Sequence variants of a minibinder against a DUF1579 protein

The target was a DUF1579 domain-containing protein from Rhodomicrobium.

Target sequence: MFKAVVATCTAALTLAAANPAFALCSSQGLELMKSLDGTWKGKGAVTPIGGSPERIACRISYSLAGGDKINQLITCAGAAWKIEAASRVTCTGNRVEGLFEEKVAHNTGAVTGSIDGNQLVFEADSPNFRGNFHVTFKATGSHIVSITQFDSAKGRQVPVASVQLTR

Starting binder sequence: MPVTEEKLKEAEEAFDRFAKLFANDDFEKAEEERRLYLEFLFKAYGPKNEEDYRRFEYVLKYGAPFVFSQ

Structure prediction before any mutation:
């Protein structure tokens, strides 16, 4: 009875192995990274959890590398806040992954996130920090960087920074 | 202690000078204006109790880390 019709499609297995498009940064991801390329300047505010709001000025530079990578250099300062961060992020499909280094406090960690239309959403994570970033690009040559963190006292994500950047 | 419009104006002007210099990579002059901005903020909003003073002093001494470090 092992001679029953076995209509198993063996050809389907060979098609699944040839899928290099899943390894490439998506067209929307490439377009977003290309739109970010260059140097941006802006103003914003930071409100630490349990603290008072403070104005900050930022300069953010993005540079494309290898068609699928973006390097970022962030320099921000306020009256008493200084941030110098560098990141290297690789795009695969609509996902981004990479590393960051904050040079003032010598803090390093991972970046993981995704691209969705005109937004790049990612988490930056290290032993001493976790924060959620929203980068929203506008066709007018501006973008907004918004940051949230979990406030354990309130049991929810709260906004802690926002910067509007123009070129 | 209420913050007067005059004190806020001085701080805002110093911040705007700082931000322009910072955007143009003139970091030495930007640092000078940042110090003035901090001084005007201290005059306008200065600490009213020991906790406020210690927070302000810590931020002045160490620079704030990224918001991430909480």
């Amino acid at each position: 009875m092992f001679k029953a019709v076995v209509a198993t499609c063996t050809a389907a297995l060979t098609l699944a192995a040839a899928n290099p498009a899943f390894a490439l940064c998506s067209s929307q991801g490439l377009e977003l990274m290309k739109s970010l390329d260059g140097t941006w300047k802006g103003k914003g505010a930071v409100t630490p959890i349990g603290g008072s709001p403070e104005r900050i000025a930022c300069r953010i530079s993005y540079s494309l590398a290898g068609g699928d990578k973006i390097n970022q250099l962030i320099t921000c300062a306020g009256a008493a806040w200084k941030i110098e961060a560098a990141s290297r992020v690789t795009c695969t499909g609509n996902r981004v992954e990479g590393l960051f280094e904050e040079k003032v406090a010598h803090n390093t960690g991972a970046v993981t996130g995704s691209i969705d239309g005109n937004q790049l959403v990612f988490e930056a994570d290290s032993p001493n920090f976790r924060g959620n970033f929203h980068v929203t690009f506008k066709a007018t040559g501006s973008h907004i960087v918004s940051i949230t963190q979990f406030d354990s006292a309130k049991g929810r994500q709260v906004p802690v920074a926002s910067v509007q950047l123009t070129r | 202690m209420p913050v007067t419009e005059e004190k806020l104006k001085e701080a805002e002007e110093a911040f705007d000078r700082f931000a322009k210099l910072f955007a143009n990579d003139d970091f030495e002059k930007a640092e000078e204006e940042r110090r003035l901005y901090l001084e005007f903020l201290f005059k306008a909003y200065g600490p009213k109790n020991e906790e406020d003073y210690r927070r302000f002093e810590y931020v002045l001494k160490y620079g704030a880390p990224f918001v991430f470090s909480q």

All structures and outcomes here were computed, not measured.

Mutant 1. With L38Y, predicted binding to the target rose. In the binder's second helix, tyrosine lay against target A79 just as leucine had. Elsewhere, hydrogen bonds formed from binder A23 to target K41 and from binder Y37 to target R55, while binder D16 lost its salt bridge to target K43, so the benefit may have been indirect. This mutant became the reference, the best design so far and the base for further mutations.

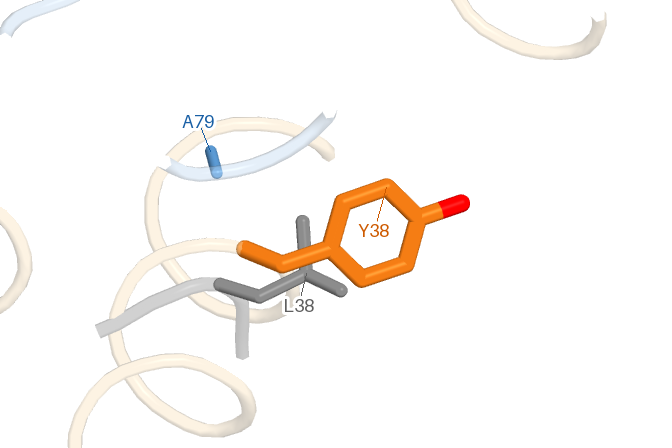
L38Y beside target A79, with the old side chain in gray, the new one in orange and the target in blue. Each close-up shows one of several predicted models, with close polar atoms joined by dashes; the text goes by what most predictions agree on, which may be fewer bonds.

Mutant 2. The modelled interface after F22G was far less stable. In the first helix, binder F22 had covered target A57, C58, T75 and C76; with glycine, the binder could not be placed reliably. Glycine probably left that surface bare and may also have weakened the helix. The reference stood.

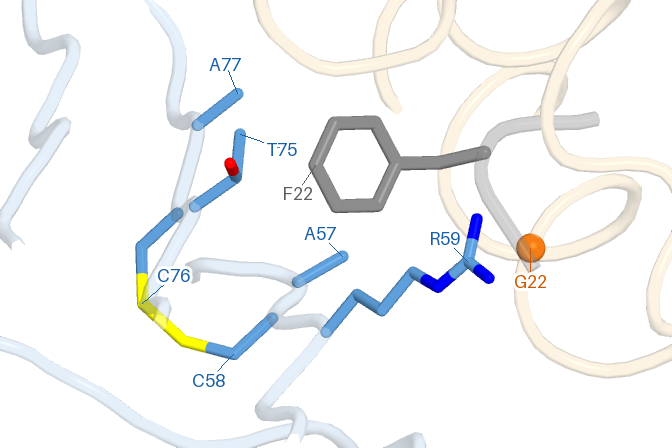
F22G with target A57, C58, R59, T75, C76 and A77.

Mutant 3. Modelling suggested that, upon A23Y, the binder lost affinity. This first-helix position kept its backbone hydrogen bond to target K41 and added contacts along K41, G42 and K43, while binder A19 lost touch with target K43. The bulky ring may have disturbed the neighbouring fit, and alanine was retained.

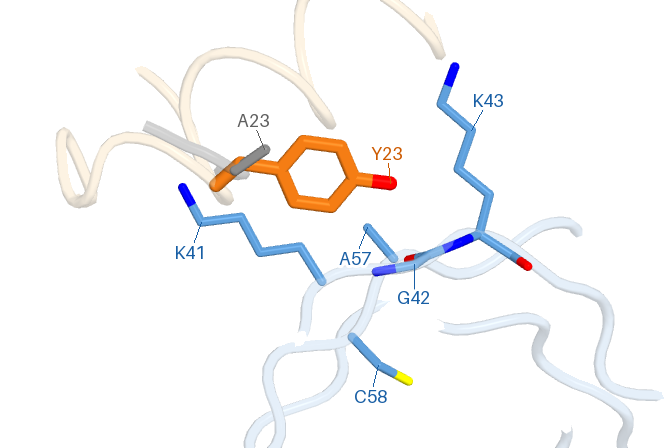
A23Y near target K41, G42 and K43.

Mutant 4. Grafting L60I onto the reference loosened its predicted grip. Binder L60, in the third helix, had no consistent partner, whereas isoleucine reached target A80. That added contact did not explain the decline, though β-branched side chains generally suit helices less well. Leucine stayed.

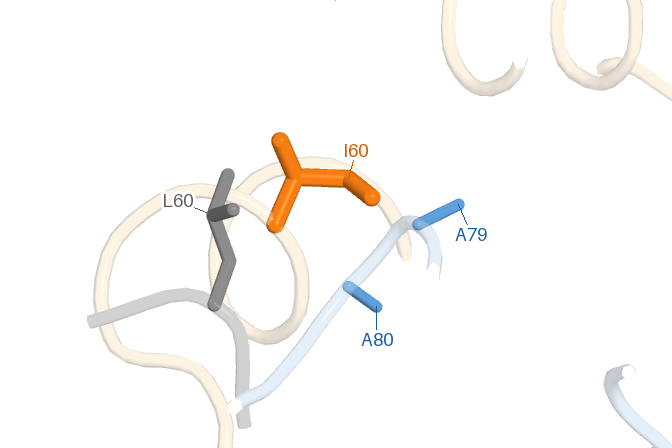
L60I near target A79 and A80.

Mutant 5. With T4N, the binder was predicted to grip the target better. Neither residue, in the binder's N-terminal loop, made lasting contact with the target. The pose shifted, however: binder D25 gained a salt bridge to target K41, binder Y37 and L41 met target R55 and E54 respectively, and binder A64 left target W81. How the mutation caused this was unclear. T4N was carried forward.

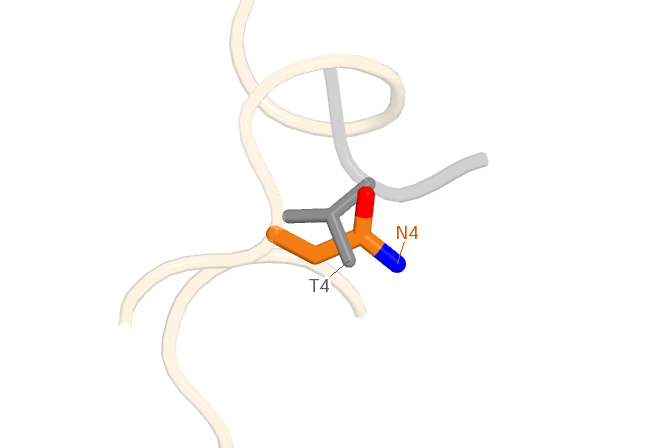
T4N, with no target residue close enough to be drawn.

Mutant 6. When R34P was tried, computed binding dropped sharply. From the second helix, binder R34 had hydrogen-bonded to the backbone of target G78 and A79. Proline cannot donate such bonds and tends to break helices, and either effect could explain why no dependable binding arrangement emerged. The mutation was discarded.

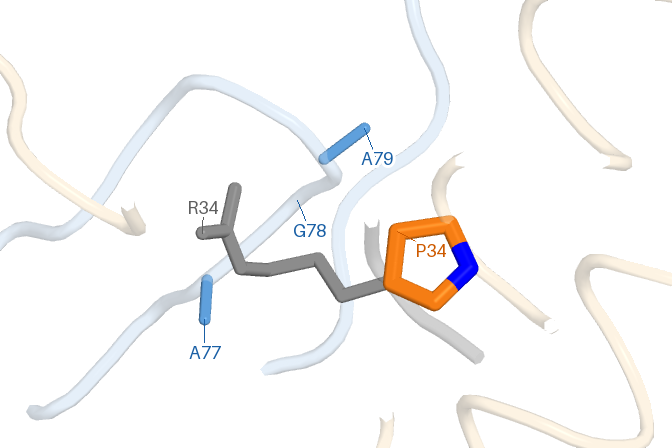
R34P beside target A77, G78 and A79.

Mutant 7. The predicted interface after D16L was about as stable as before. Binder D16, in the first helix, had formed a salt bridge with target R55, and leucine found no regular partner. That charge pair apparently contributed little, as is common where water competes for charged groups. The reference kept D16.

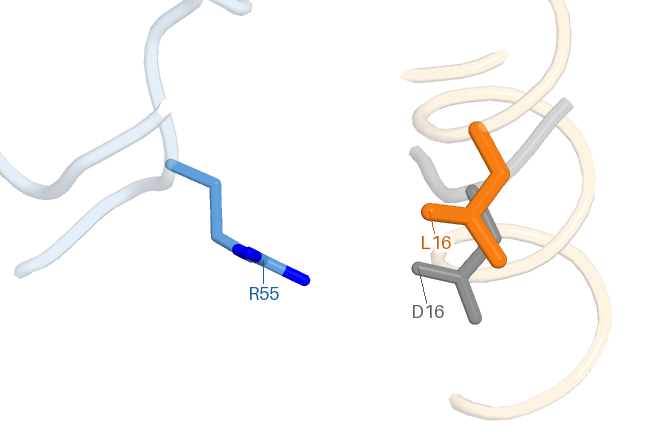
D16L beside target R55.

Mutant 8. Upon L41A, the binder lost affinity in the model. Shortening this second-helix side chain removed its contact with target E54. Binder F56 gained a contact with target A80, but this seemingly did not compensate, and L41 remained.

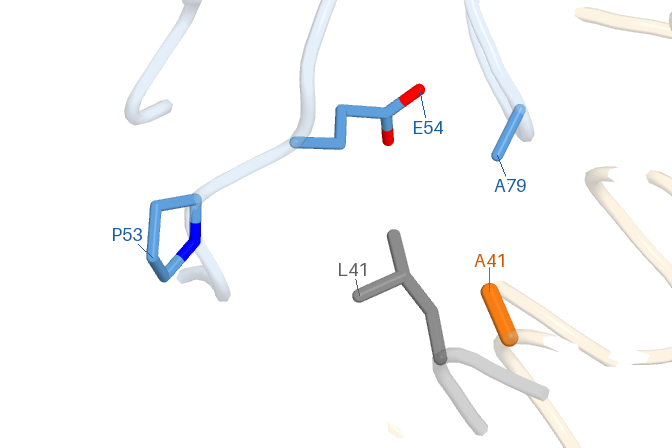
L41A with target P53, E54 and A79.

Mutant 9. Grafting F66S onto the reference greatly improved its predicted grip. In the binder's C-terminal loop, phenylalanine had rested on target A77; in a shifted pose, serine hydrogen-bonded to target E102 and touched V104. Binder A64 settled against target A80 and W81, and binder P65 paired its backbone with that of target K82, although binder Y37, L41 and V59 lost contacts. A small polar residue plausibly let the loop lie closer along the target. This mutant became the reference.

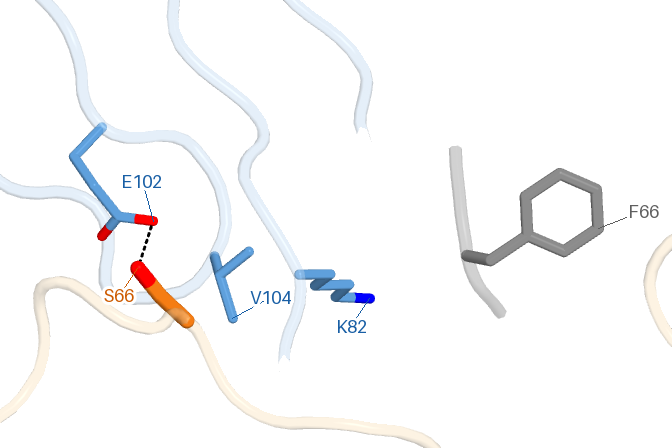
F66S, with the old binder laid onto the new pose, near target K82, E102 and V104.

Mutant 10. With F15L, the binder was expected to grip far worse. The first-helix ring had spanned target K43, R55 and I56, and the leucine variant yielded no trustworthy placement. A broad aromatic face probably suited the long aliphatic stems of lysine and arginine better than the smaller leucine could. F15 was kept.

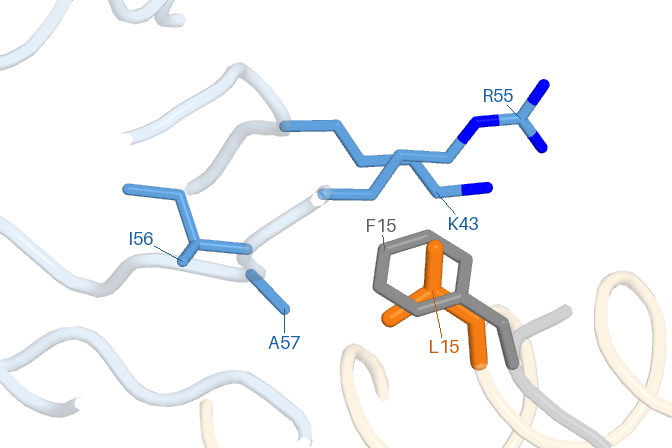
F15L with target K43, R55, I56 and A57.

Mutant 11. When R55Y was tried in the binder's third helix, modelled binding fell steeply. Arginine had only grazed target A80 and W81, while tyrosine hydrogen-bonded to the A80 backbone. Meanwhile binder R34 lost its bond to target G78, and binder P65 and S66 parted from target W81 and V104. The ring may have gained its bond by unsettling more useful contacts. The reference was unchanged.

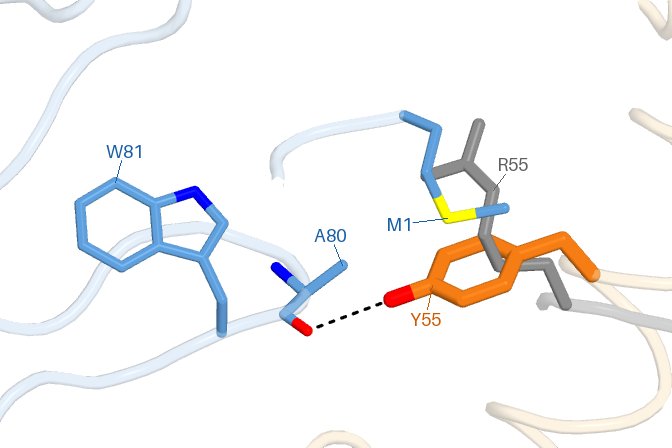
Binder R55Y with target M1, A80 and W81.

Mutant 12. The computed interface after F22L+D25G was more stable. In the first helix, leucine preserved the contacts with target A57, C58 and T75 and added R59, while glycine in the following loop gave up the salt bridge to R59. The backbone of binder A23 switched its hydrogen bond from target K41 to R59, and binder F15 reached target A57. Neither mutation was tested alone, so neither could take the credit. Both entered the reference.

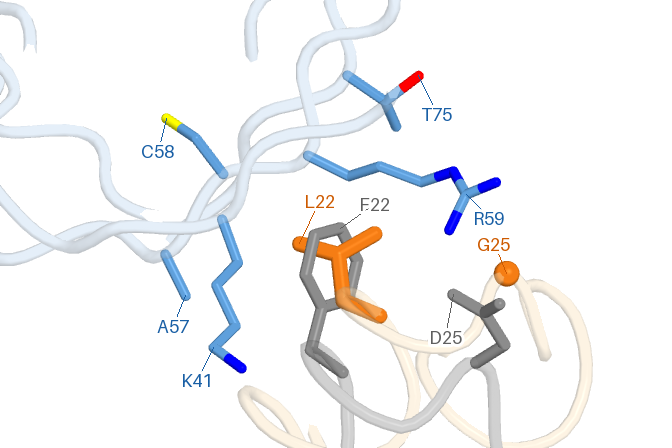
F22L+D25G with target K41, A57, C58, R59 and T75.

Mutant 13. Modelling suggested that V67P cost the binder affinity. In the C-terminal loop, valine had nestled among target V46, P48, W81, I83 and V160 and shared a backbone hydrogen bond with K82. Proline kept only W81 and I83. Its missing amide hydrogen and poorer reach into this hydrophobic patch probably both mattered. Valine stayed.

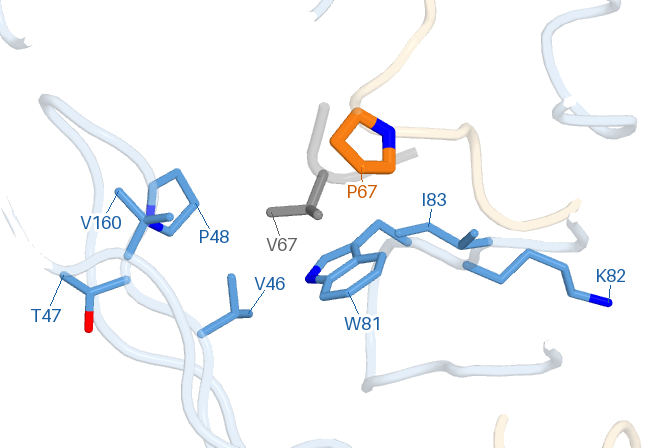
V67P among target V46, P48, W81, K82, I83 and V160.

Mutant 14. Introducing L22E into the reference loosened its modelled grip. Glutamate in the first helix still touched target A57 and C58 but lost R59 and T75, and binder D16 lost its salt bridge to target K43. Partly burying a charge that did not pair with target R59 was a likely penalty. The mutation was not kept.

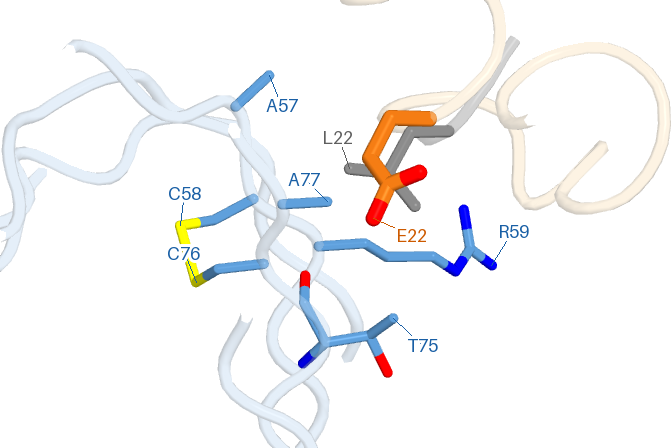
L22E near target A57, C58, R59 and T75.

Mutant 15. With V67I, the predicted grip was about the same. Isoleucine preserved the loop's backbone bond to target K82 and valine's hydrophobic partners except V160. Binder F68 exchanged target V160 for E102 and F133. The patch appeared to tolerate an extra carbon without rewarding it, and the reference retained valine.

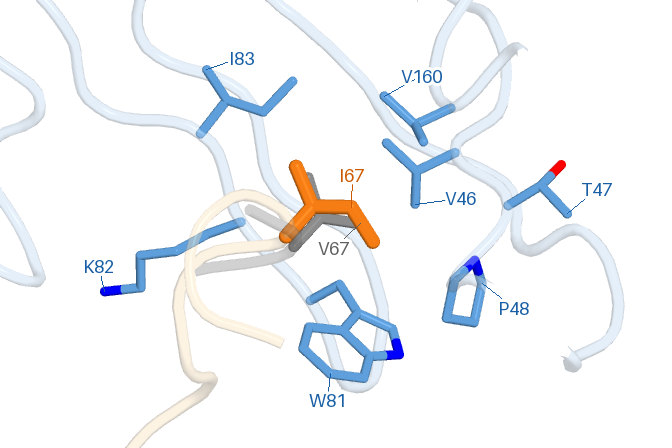
V67I among target V46, P48, W81, K82, I83 and V160.

Mutant 16. When P65V was tried, binding dropped, according to the model. This loop residue moved from target W81 to A80 and formed backbone bonds with both A80 and K82, but binder V67 lost its own bond to target K82. Proline's rigidity may have held the loop in register, and P65 remained.

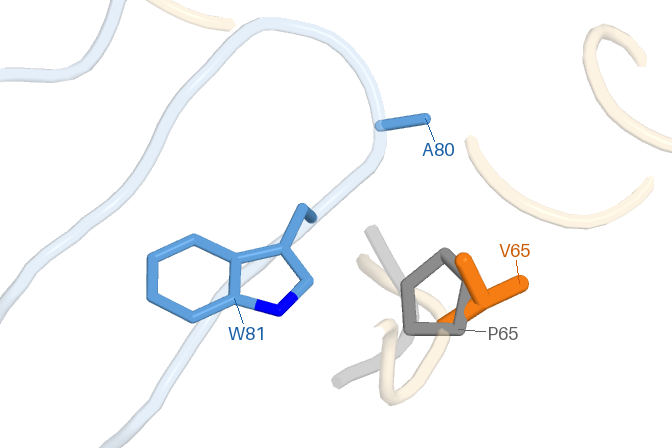
P65V beside target A80 and W81.

Mutant 17. The interface after V67W was predicted to be less stable. Tryptophan kept the loop's backbone bond to target K82 and reached F129 and I147, but left P48. Binder F68 lost target I147, and binder R34 lost its bond to target G78. The large indole may have competed with its neighbour for space. The reference stood.

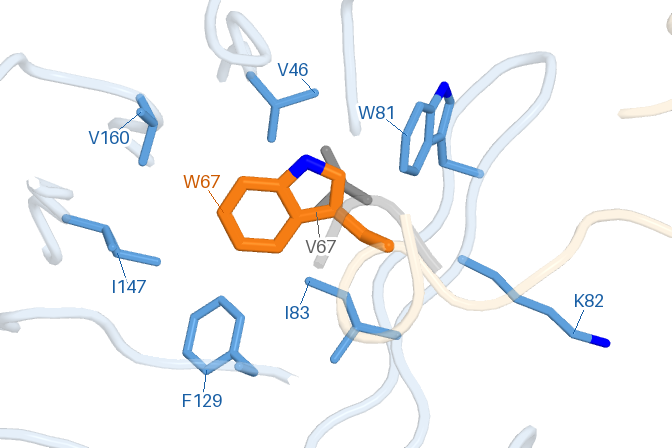
V67W among target V46, W81, I83, F129, I147 and V160.

Mutant 18. Modelling suggested that, upon L22N, the binder retained its affinity. Asparagine replaced leucine's contacts with target A57, C58, R59 and T75 by a hydrogen bond to the T75 backbone. This first-helix site thus seemed to accept a neutral polar group, with the bond perhaps offsetting the lost packing. Leucine was kept.

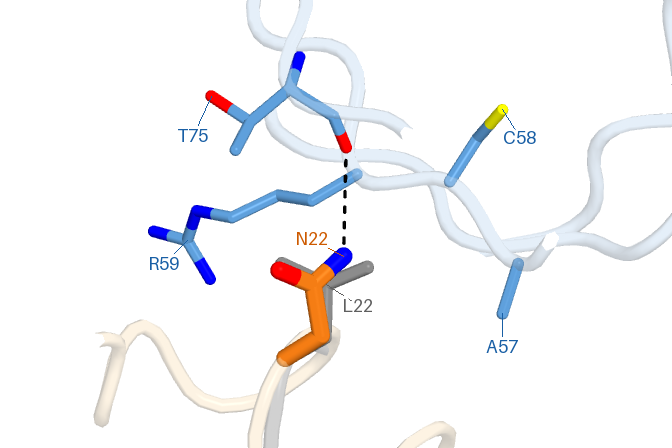
L22N with target A57, C58, R59 and T75.

The best design overall was mutant 12, which carried T4N+F22L+D25G+L38Y+F66S and was predicted to bind far better than the start.

Final binder sequence: MPVNEEKLKEAEEAFDRFAKLLANGDFEKAEEERRLYYEFLFKAYGPKNEEDYRRFEYVLKYGAPSVFSQ

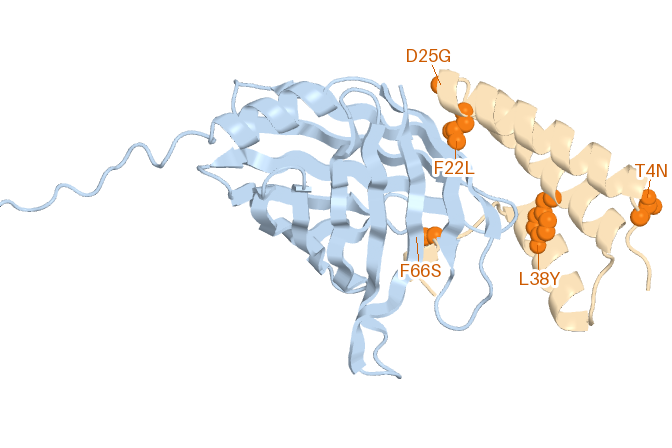
The final complex, with the target in pale blue, the binder in pale orange and side chains that differ from the start as orange spheres.

In the binder's helices, the predictions favored phenylalanine at 15 against target K43, R55, I56 and A57, arginine at 34 to bond with the backbone of target G78 and A79, and tyrosine at 38 beside that same loop. Binder position 22 suited an uncharged, medium-sized side chain, leucine or asparagine, at least alongside G25.

In the binder's C-terminal loop, they favored proline at 65, a small polar serine at 66, and valine or isoleucine at 67. This arrangement paired the loop's backbone with target K82 and set binder residues 67 and 68 against the hydrophobic patch around target I83.

They disfavored glycine or glutamate at binder position 22, proline at 34 or 67, smaller side chains at 15 or 41, isoleucine at 60, valine at 65, and bulky aromatics at 23, 55 or 67, where new contacts came at the expense of existing ones.